The target is a helix-turn-helix domain-containing protein from Paenibacillus, possibly just one domain of it. The binder, an antibody Fv, is modelled against a site made of several helices and their connecting loops, where charged side chains surround exposed hydrophobic and aromatic ones.

Target sequence: MMDLGQAIRSMIAEEVAAAEERLRNEITYQDRTLSIQEAATYISGEGNPISVKTLYAMCERQEIPHRRVGRRIFFSTATLDRWGREQDRKSYKGWREETA

Starting Fv: VH: QVQLVQSGAEVKKPGASVKVSCKASGYNNLGFVISWVRQAPGQGIEWMGWIYMLVGPLNYAQKVQGRVTMTTDRSTSTAYMDLRSLRSDDTAVYYCARAPVSGGYRLRFGEGLDVWGQGTTVTVSS VL: DVVMTQSPLSLPVTLGQPASISCRSSQSLLDSDGDTYLNWFQQRPGQSPRRLIYKASNRASGVPDRFSGSGSGTDFTLKISRVEAEDVGFYYCMQTLYLRFTFGGGTKVEIK

The predicted pose of the binder on its target:
Amino acid sequence: MMDLGQAIRSMIAEEVAAAEERLRNEITYQDRTLSIQEAATYISGEGNPISVKTLYAMCERQEIPHRRVGRRIFFSTATLDRWGREQDRKSYKGWREETA
Amino acid sequence: QVQLVQSGAEVKKPGASVKVSCKASGYNNLGFVISWVRQAPGQGIEWMGWIYMLVGPLNYAQKVQGRVTMTTDRSTSTAYMDLRSLRSDDTAVYYCARAPVSGGYRLRFGEGLDVWGQGTTVTVSS
Amino acid sequence: DVVMTQSPLSLPVTLGQPASISCRSSQSLLDSDGDTYLNWFQQRPGQSPRRLIYKASNRASGVPDRFSGSGSGTDFTLKISRVEAEDVGFYYCMQTLYLRFTFGGGTKVEIK
Repeated sequence: MMDLGQAIRSMIAEEVAAAEERLRNEITYQDRTLSIQEAATYISGEGNPISVKTLYAMCERQEIPHRRVGRRIFFSTATLDRWGREQDRKSYKGWREETA
Repeated sequence: QVQLVQSGAEVKKPGASVKVSCKASGYNNLGFVISWVRQAPGQGIEWMGWIYMLVGPLNYAQKVQGRVTMTTDRSTSTAYMDLRSLRSDDTAVYYCARAPVSGGYRLRFGEGLDVWGQGTTVTVSS
Repeated sequence: DVVMTQSPLSLPVTLGQPASISCRSSQSLLDSDGDTYLNWFQQRPGQSPRRLIYKASNRASGVPDRFSGSGSGTDFTLKISRVEAEDVGFYYCMQTLYLRFTFGGGTKVEIK
């Protein structure tokens, strides 16, 4: 059983770790509008980008935030970042709890 | 193969500005960051900041915060580093180096700085 | 910022003998993804740096197998199993886990 002093130190350590994770992952830049090809790279990274076909299908199924202007599809980096953090939270939560 | 080609040497007076270019070629997509570093004569490597080719500047080193602006021109695949209010201790070789982004929005750099430019000597003297 | 400390600053070596360079970080470089974001670079005299090792132990393409990296957490080592004349120059460790990339101070390898 942890005494009160140990419990307080543990809570402070958890807050410091969370702040450090935010700093490691917190990138602040101006919102940019991306084409579907640019968004495919932005979402997946350099190595194996999601295909444009797959991304288009995700838009049709309303699984990813996007904006239509006429017949073209555009993406906001700020909105994609929020969406991506939510996707990570959903899939990562259970794994973390099991491995802690 | 990916190459980074930098602009030529510069000689400047204290108080002036310098803008170094870094043109990328041979890549498949713009899913990479250009990191700028410098190396003063006889000294180690100092990181200055980074810019994501798709979106713009990400972070600057504290030592140069407020004096540096990093930009890109996606149409020419060129990154720029503009350093203002030059001092003699800004004399260095400036390098650009590429870091592929591996985690999409999470911005992981598991392959480090895989390609380096040839360097640009900037000399600041009265 | 994460402080990266290299030792030694200068490493005189005999051709054909092993060499070892130490790098210590002020923070763990192990991410929750299981990867360690520690890199090693070589800078030959008059040249740009080039990547030797990424993710603590992965040898970059074109790097001879006499170079190896090891370590995790905060303590890392670059080893050259048999030093050759072309290995003269400076060696740097560098971390890419935190917002501002940081380099070690460098280690000069030279032939005795």

All structures and outcomes here are predictions, untested by experiment. Numbering is sequential along each chain; binder residues are marked VH or VL, and all others belong to the target.

At the start, CDR-H2 rests against target Tyr29 and Tyr42, CDR-H3 reaches Glu46 and Asp88, and CDR-L3 lies by Arg24 and Ile27. Each design is built on the current lead and compared with it.

## Design 1: VL 98 and 99

VL Tyr98Phe and Leu99Tyr leave predicted affinity essentially unchanged. VL Phe98 keeps its contact with target Arg24, while VL Tyr99 stays on Ile27 and trades Arg24 for packing and a hydrogen bond with Asn25. The exchange appears to be even, and the starting Fv remains the current lead.

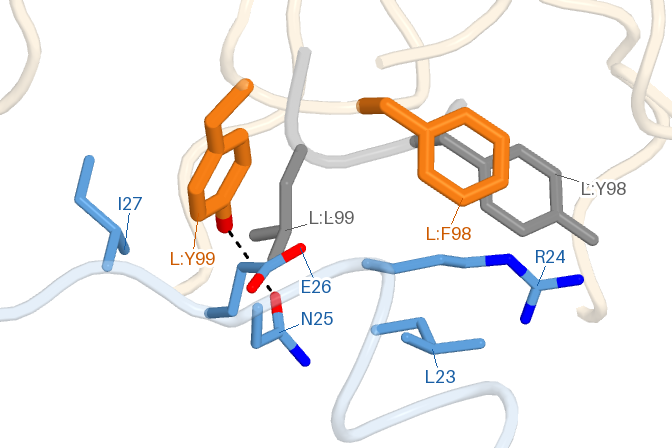
VL Tyr98Phe and Leu99Tyr near target Arg24, Asn25 and Ile27, with old side chains gray, new ones orange and target residues blue. Here and below, any dashes link polar atoms that lie close in one sampled model; some don't hold up in repeat predictions, and the text doesn't count them.

## Design 2: VH 101, 104 and 105

VH Val101Lys, Gly104Leu and Tyr105His are strongly disfavored by the calculation. Previously, VH Val101 made a backbone hydrogen bond with target Glu46, VH Gly104 skimmed Tyr42 through Gly45, and VH Tyr105 bonded to Gly84, Arg85 and Asp88. The variant cannot be placed reliably, so the cause is unclear.

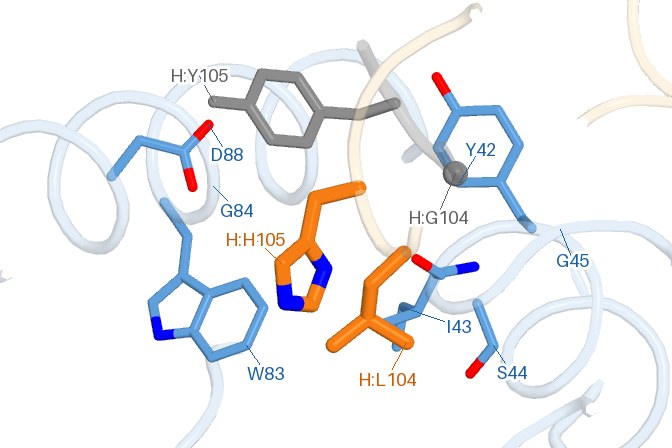
VH Gly104Leu and Tyr105His overlaid on the earlier pose, near target Tyr42, Gly84 and Asp88.

## Design 3: VH 57 and 100, VL 99

VH Pro57Tyr and Pro100Tyr, with VL Leu99Val, are expected to enhance affinity. VH Pro57 only grazed target Thr28 and Tyr29. In a shifted pose, the tyrosine packs against Tyr29 and Tyr42 and hydrogen-bonds to Tyr42, Thr77 and Asp81. A ring tipped with a hydroxyl suits this partly aromatic, partly polar patch.

VH Tyr100 still rests on target Glu46, and VL Val99 keeps Ile27 but loses Arg24. VH Tyr57 makes the richest new contacts, though its contribution is not isolated. All three edits carry forward into the current lead.

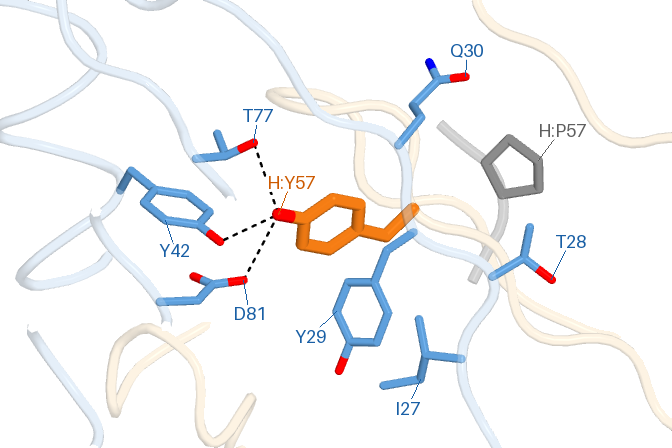
VH Pro57Tyr near target Tyr29, Tyr42, Thr77 and Asp81, with the old binder overlaid on the new pose.

## Design 4: VH 57, 58 and 104

The calculation strongly disfavors VH Tyr57Phe, Leu58Thr and Gly104Asn. VH Phe57 keeps the aromatic packing but lacks the hydroxyl's hydrogen bonds, and VH Thr58 loses a backbone bond to target Thr28 as the pose shifts. These losses may outweigh the contacts VH Asn104 gains with Tyr42 and Ile43.

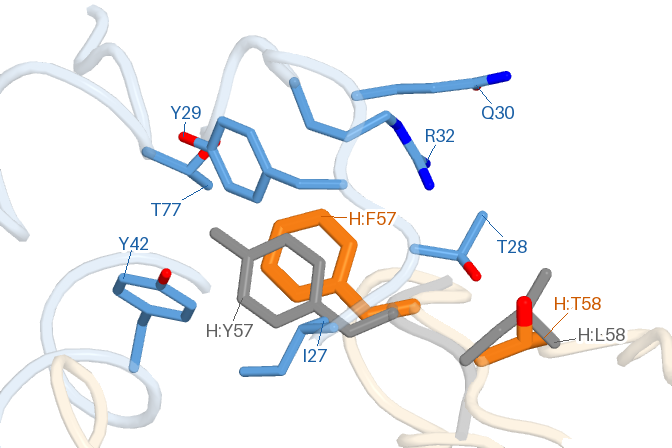
VH Tyr57Phe and Leu58Thr beside target Thr28, Tyr29, Tyr42 and Thr77.

## Design 5: VH 58 and 104

VH Leu58Glu and Gly104Phe are neither favored nor disfavored by the calculation. Where glycine brushed target Tyr42, VH Phe104 packs against a broad patch including Ile43, Leu80 and Trp83. However, the pose shifts and VH Glu58 loses the backbone bond to Thr28, so gains and losses may cancel. Neither edit is kept.

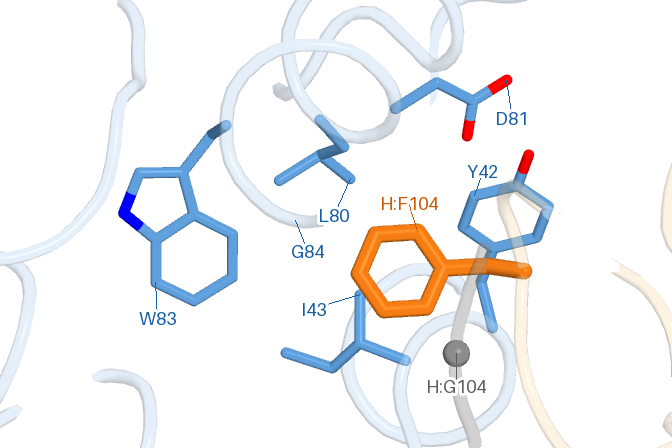
VH Gly104Phe among target Tyr42, Ile43, Leu80 and Trp83.

## Design 6: VH 52 and 57

VH Tyr52Phe and Tyr57Gln are expected to reduce affinity sharply. Both original rings lay against target Tyr42. Glutamine can hydrogen-bond but offers no aromatic face, which might matter, although there is no dependable structure to check this against.

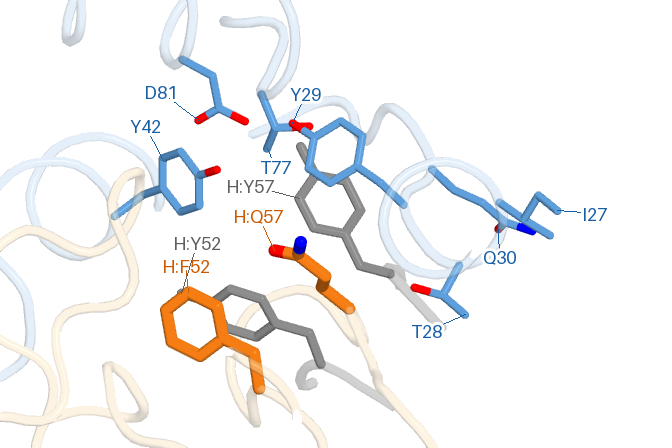
VH Tyr52Phe and Tyr57Gln with target Tyr29, Tyr42, Thr77 and Asp81.

## Design 7: VH 54, 57 and 100

Together, VH Leu54Phe, Tyr57Trp and Tyr100His are heavily disfavored by the calculation. In the current lead, VH Leu54 and VH Tyr57 both contact target Tyr42, while VH Tyr100 meets Glu46. Larger side chains could crowd Tyr42, but the variant's placement is too uncertain to tell.

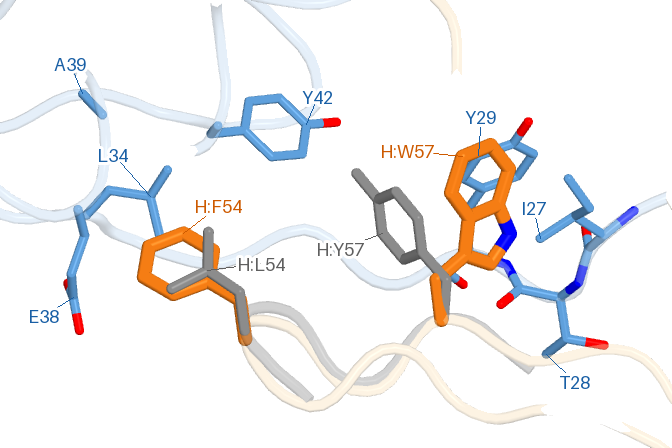
VH Leu54Phe and Tyr57Trp superimposed on the earlier pose, near target Tyr29, Glu38 and Tyr42.

## Design 8: VH 58, 105 and 107

With VH Leu58Met, Tyr105His and Leu107Tyr, a large drop in affinity is expected. VH Met58 preserves the backbone bond to target Thr28, and VH His105 still bonds to Asp88 but no longer packs against it. VH Tyr107 gains a hydrogen bond to Tyr42 while VH Tyr57 loses its own, suggesting competition. These modest changes do not fully explain the result.

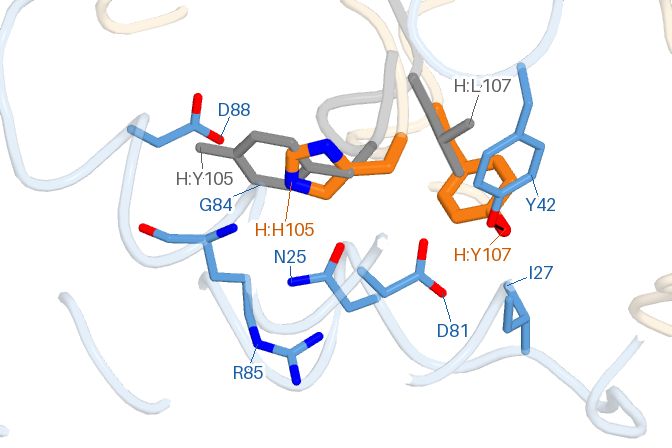
VH Tyr105His and Leu107Tyr near target Ile27, Tyr42 and Asp88.

## Design 9: VH 54, 57 and 98

VH Leu54Phe, Tyr57Asn and Arg98Ser are strongly disfavored by the calculation. VH Arg98 has no stable target contact in the current lead, whereas the other two positions pack on target Tyr42. Asparagine may be too short to reach Thr77 and Asp81 as tyrosine did, but no reliable pose emerges.

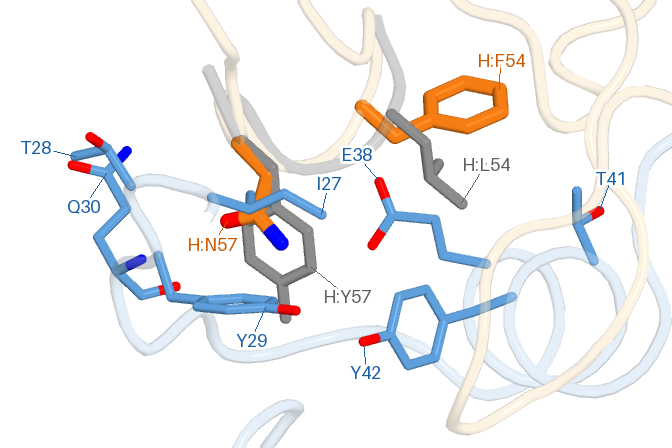
VH Leu54Phe and Tyr57Asn laid over the earlier pose, beside target Tyr29, Glu38 and Tyr42.

## Design 10: VH 105, 106 and 107

The edits VH Tyr105Arg, Arg106Asn and Leu107Ile are expected to reduce affinity greatly. VH Arg105 takes over the salt bridge to target Asp88 that VH Asn106 cannot make, but gives up the tyrosine's packing on Arg85. VH Ile107 nearly loses touch with Ile27. Relocating the charge apparently does not make up for the lost packing.

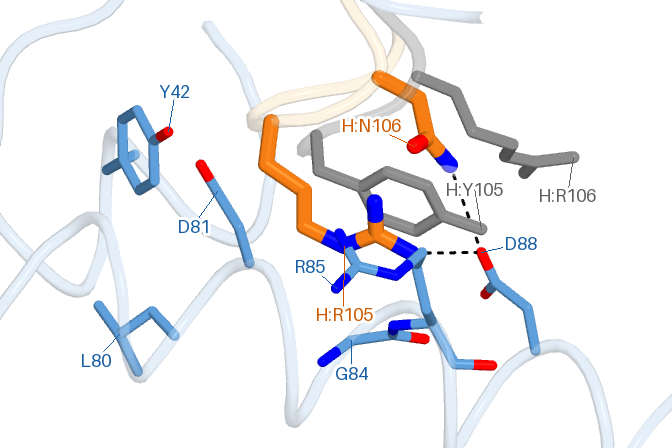
VH Tyr105Arg and Arg106Asn by target Asp81, Arg85 and Asp88.

## Design 11: VH 101 and 105

The calculation heavily disfavors VH Val101Leu with Tyr105Gln. VH Leu101 turns a glancing contact with target Glu46 into a backbone hydrogen bond. VH Gln105 bonds to Tyr42, Leu80 and Asp81 but leaves Gly84, Arg85 and Asp88. Extra hydrogen bonds may be a poor substitute for a ring lying along that helix.

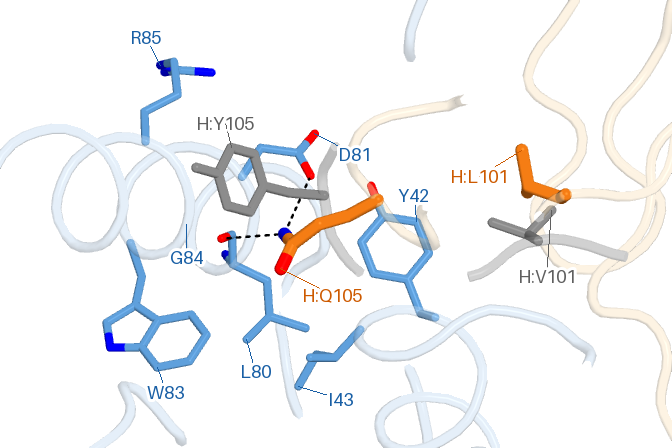
VH Val101Leu and Tyr105Gln with target Tyr42, Leu80, Asp81 and Gly84.

## Design 12: VH 28 and 57, VL 56

VH Asn28Asp and Tyr57Arg, plus VL Ala56Leu, are expected to reduce affinity substantially. Only VH 57 touches the target steadily, before or after. The arginine forms a salt bridge with target Asp81 but loses the Thr77 bond and Tyr42 packing, and the pose shifts. Matching charge seems insufficient here.

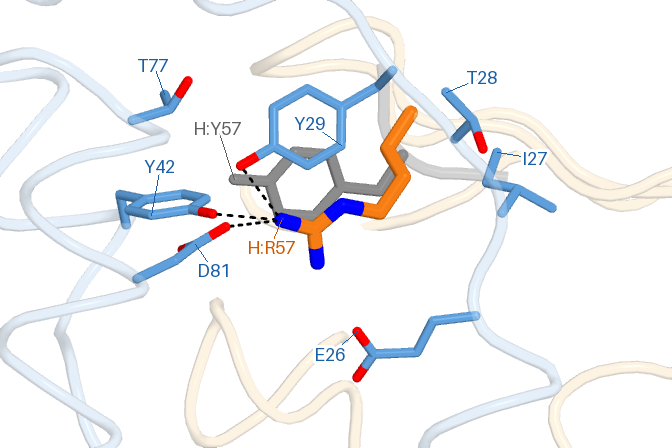
VH Tyr57Arg near target Tyr29, Tyr42, Thr77 and Asp81.

## Design 13: VH 100 and VL 100

VH Tyr100Ala with VL Arg100Asn is favored by the calculation. VH Ala100 packs on target Glu46 as the tyrosine did, and VL 100 has no lasting target contact in either form. Elsewhere, VH Asn29 regains a hydrogen bond to the Glu46 backbone, and VH Gly104 adds a backbone bond with Ile43.

The smaller alanine may let the loops settle against the target, though an indirect effect of the VL edit is also possible. Both edits join the current lead.

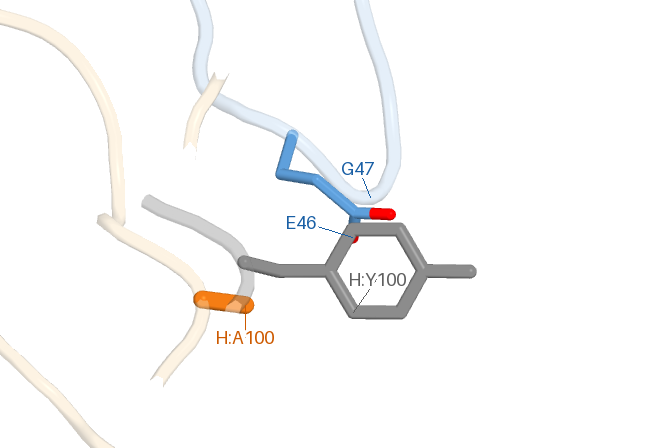
VH Tyr100Ala beside target Glu46 and Gly47.

## Design 14: VH 100, 103 and 104

For VH Ala100Thr, Gly103Thr and Gly104Glu, the prediction is much lower affinity. VH Ala100 touched target Glu46, and the glycines ran close to Tyr42 and Ile43, with VH Gly104 bonding to their backbones. The new side chains may disturb that fit, but the variant has no trustworthy pose to show it.

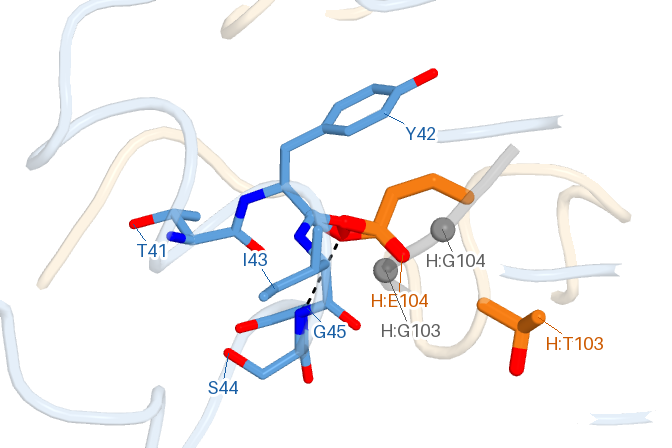
VH Gly103Thr and Gly104Glu with target Thr41 through Gly45.

## Design 15: VH 50 and 57

VH Trp50Leu and Tyr57Trp are strongly disfavored by the calculation. VH Leu50 loses a faint contact with target Tyr29. VH Trp57 packs on Tyr29, Tyr42 and Thr77 but swaps the tyrosine's hydrogen bonds for one to the Gln30 backbone, and VH Gly104 loses its bond to Ile43. A bigger ring apparently fails to compensate.

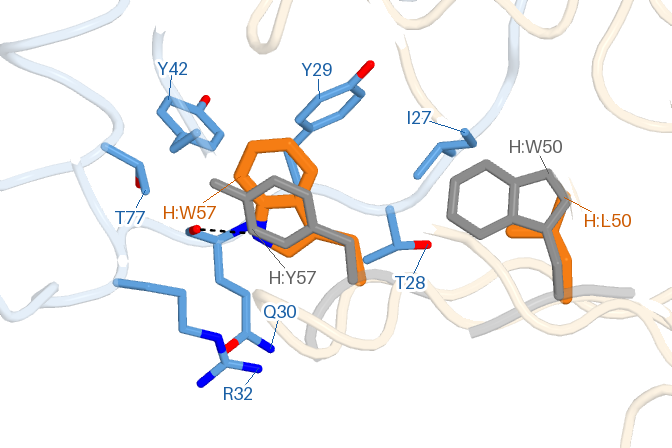
VH Trp50Leu and Tyr57Trp near target Tyr29, Gln30, Tyr42 and Thr77.

## What the predictions favor

Design 13 is the best overall and is strongly favored over the start by the calculation. Its net edits are VH Pro57Tyr and Pro100Ala, and VL Leu99Val and Arg100Asn.

Final Fv: VH: QVQLVQSGAEVKKPGASVKVSCKASGYNNLGFVISWVRQAPGQGIEWMGWIYMLVGYLNYAQKVQGRVTMTTDRSTSTAYMDLRSLRSDDTAVYYCARAAVSGGYRLRFGEGLDVWGQGTTVTVSS VL: DVVMTQSPLSLPVTLGQPASISCRSSQSLLDSDGDTYLNWFQQRPGQSPRRLIYKASNRASGVPDRFSGSGSGTDFTLKISRVEAEDVGFYYCMQTLYVNFTFGGGTKVEIK

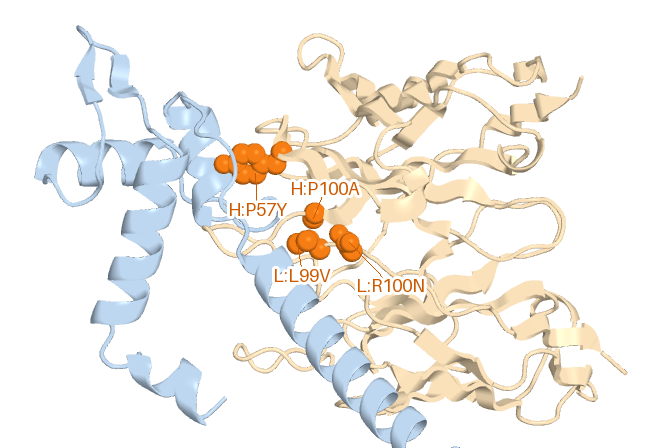
The final complex, with the target pale blue, the binder pale orange and side chains that differ from the start as orange spheres.

The predictions favor a binder that surrounds target Tyr42 with aromatic and aliphatic side chains at VH 52, 54, 55 and 57. Tyrosine at VH 57 packs on Tyr29 while bonding to Tyr42 and Thr77. Another at VH 105 lies along the helix from Asp81 to Asp88. Every design replacing either tyrosine is strongly disfavored, though always alongside other edits.

Around this core, arginines at VH 74, 98 and 106 pair with target Glu38, Glu46 and Asp88, respectively. Alanine at VH 100 and glycine at VH 104 appear to suit a close backbone approach, although phenylalanine at VH 104 is tolerated in one combination. VL makes little direct contact. The predictions argue against trading these tyrosines or backbone hydrogen bonds for extra bulk, a new salt bridge or polar contacts elsewhere.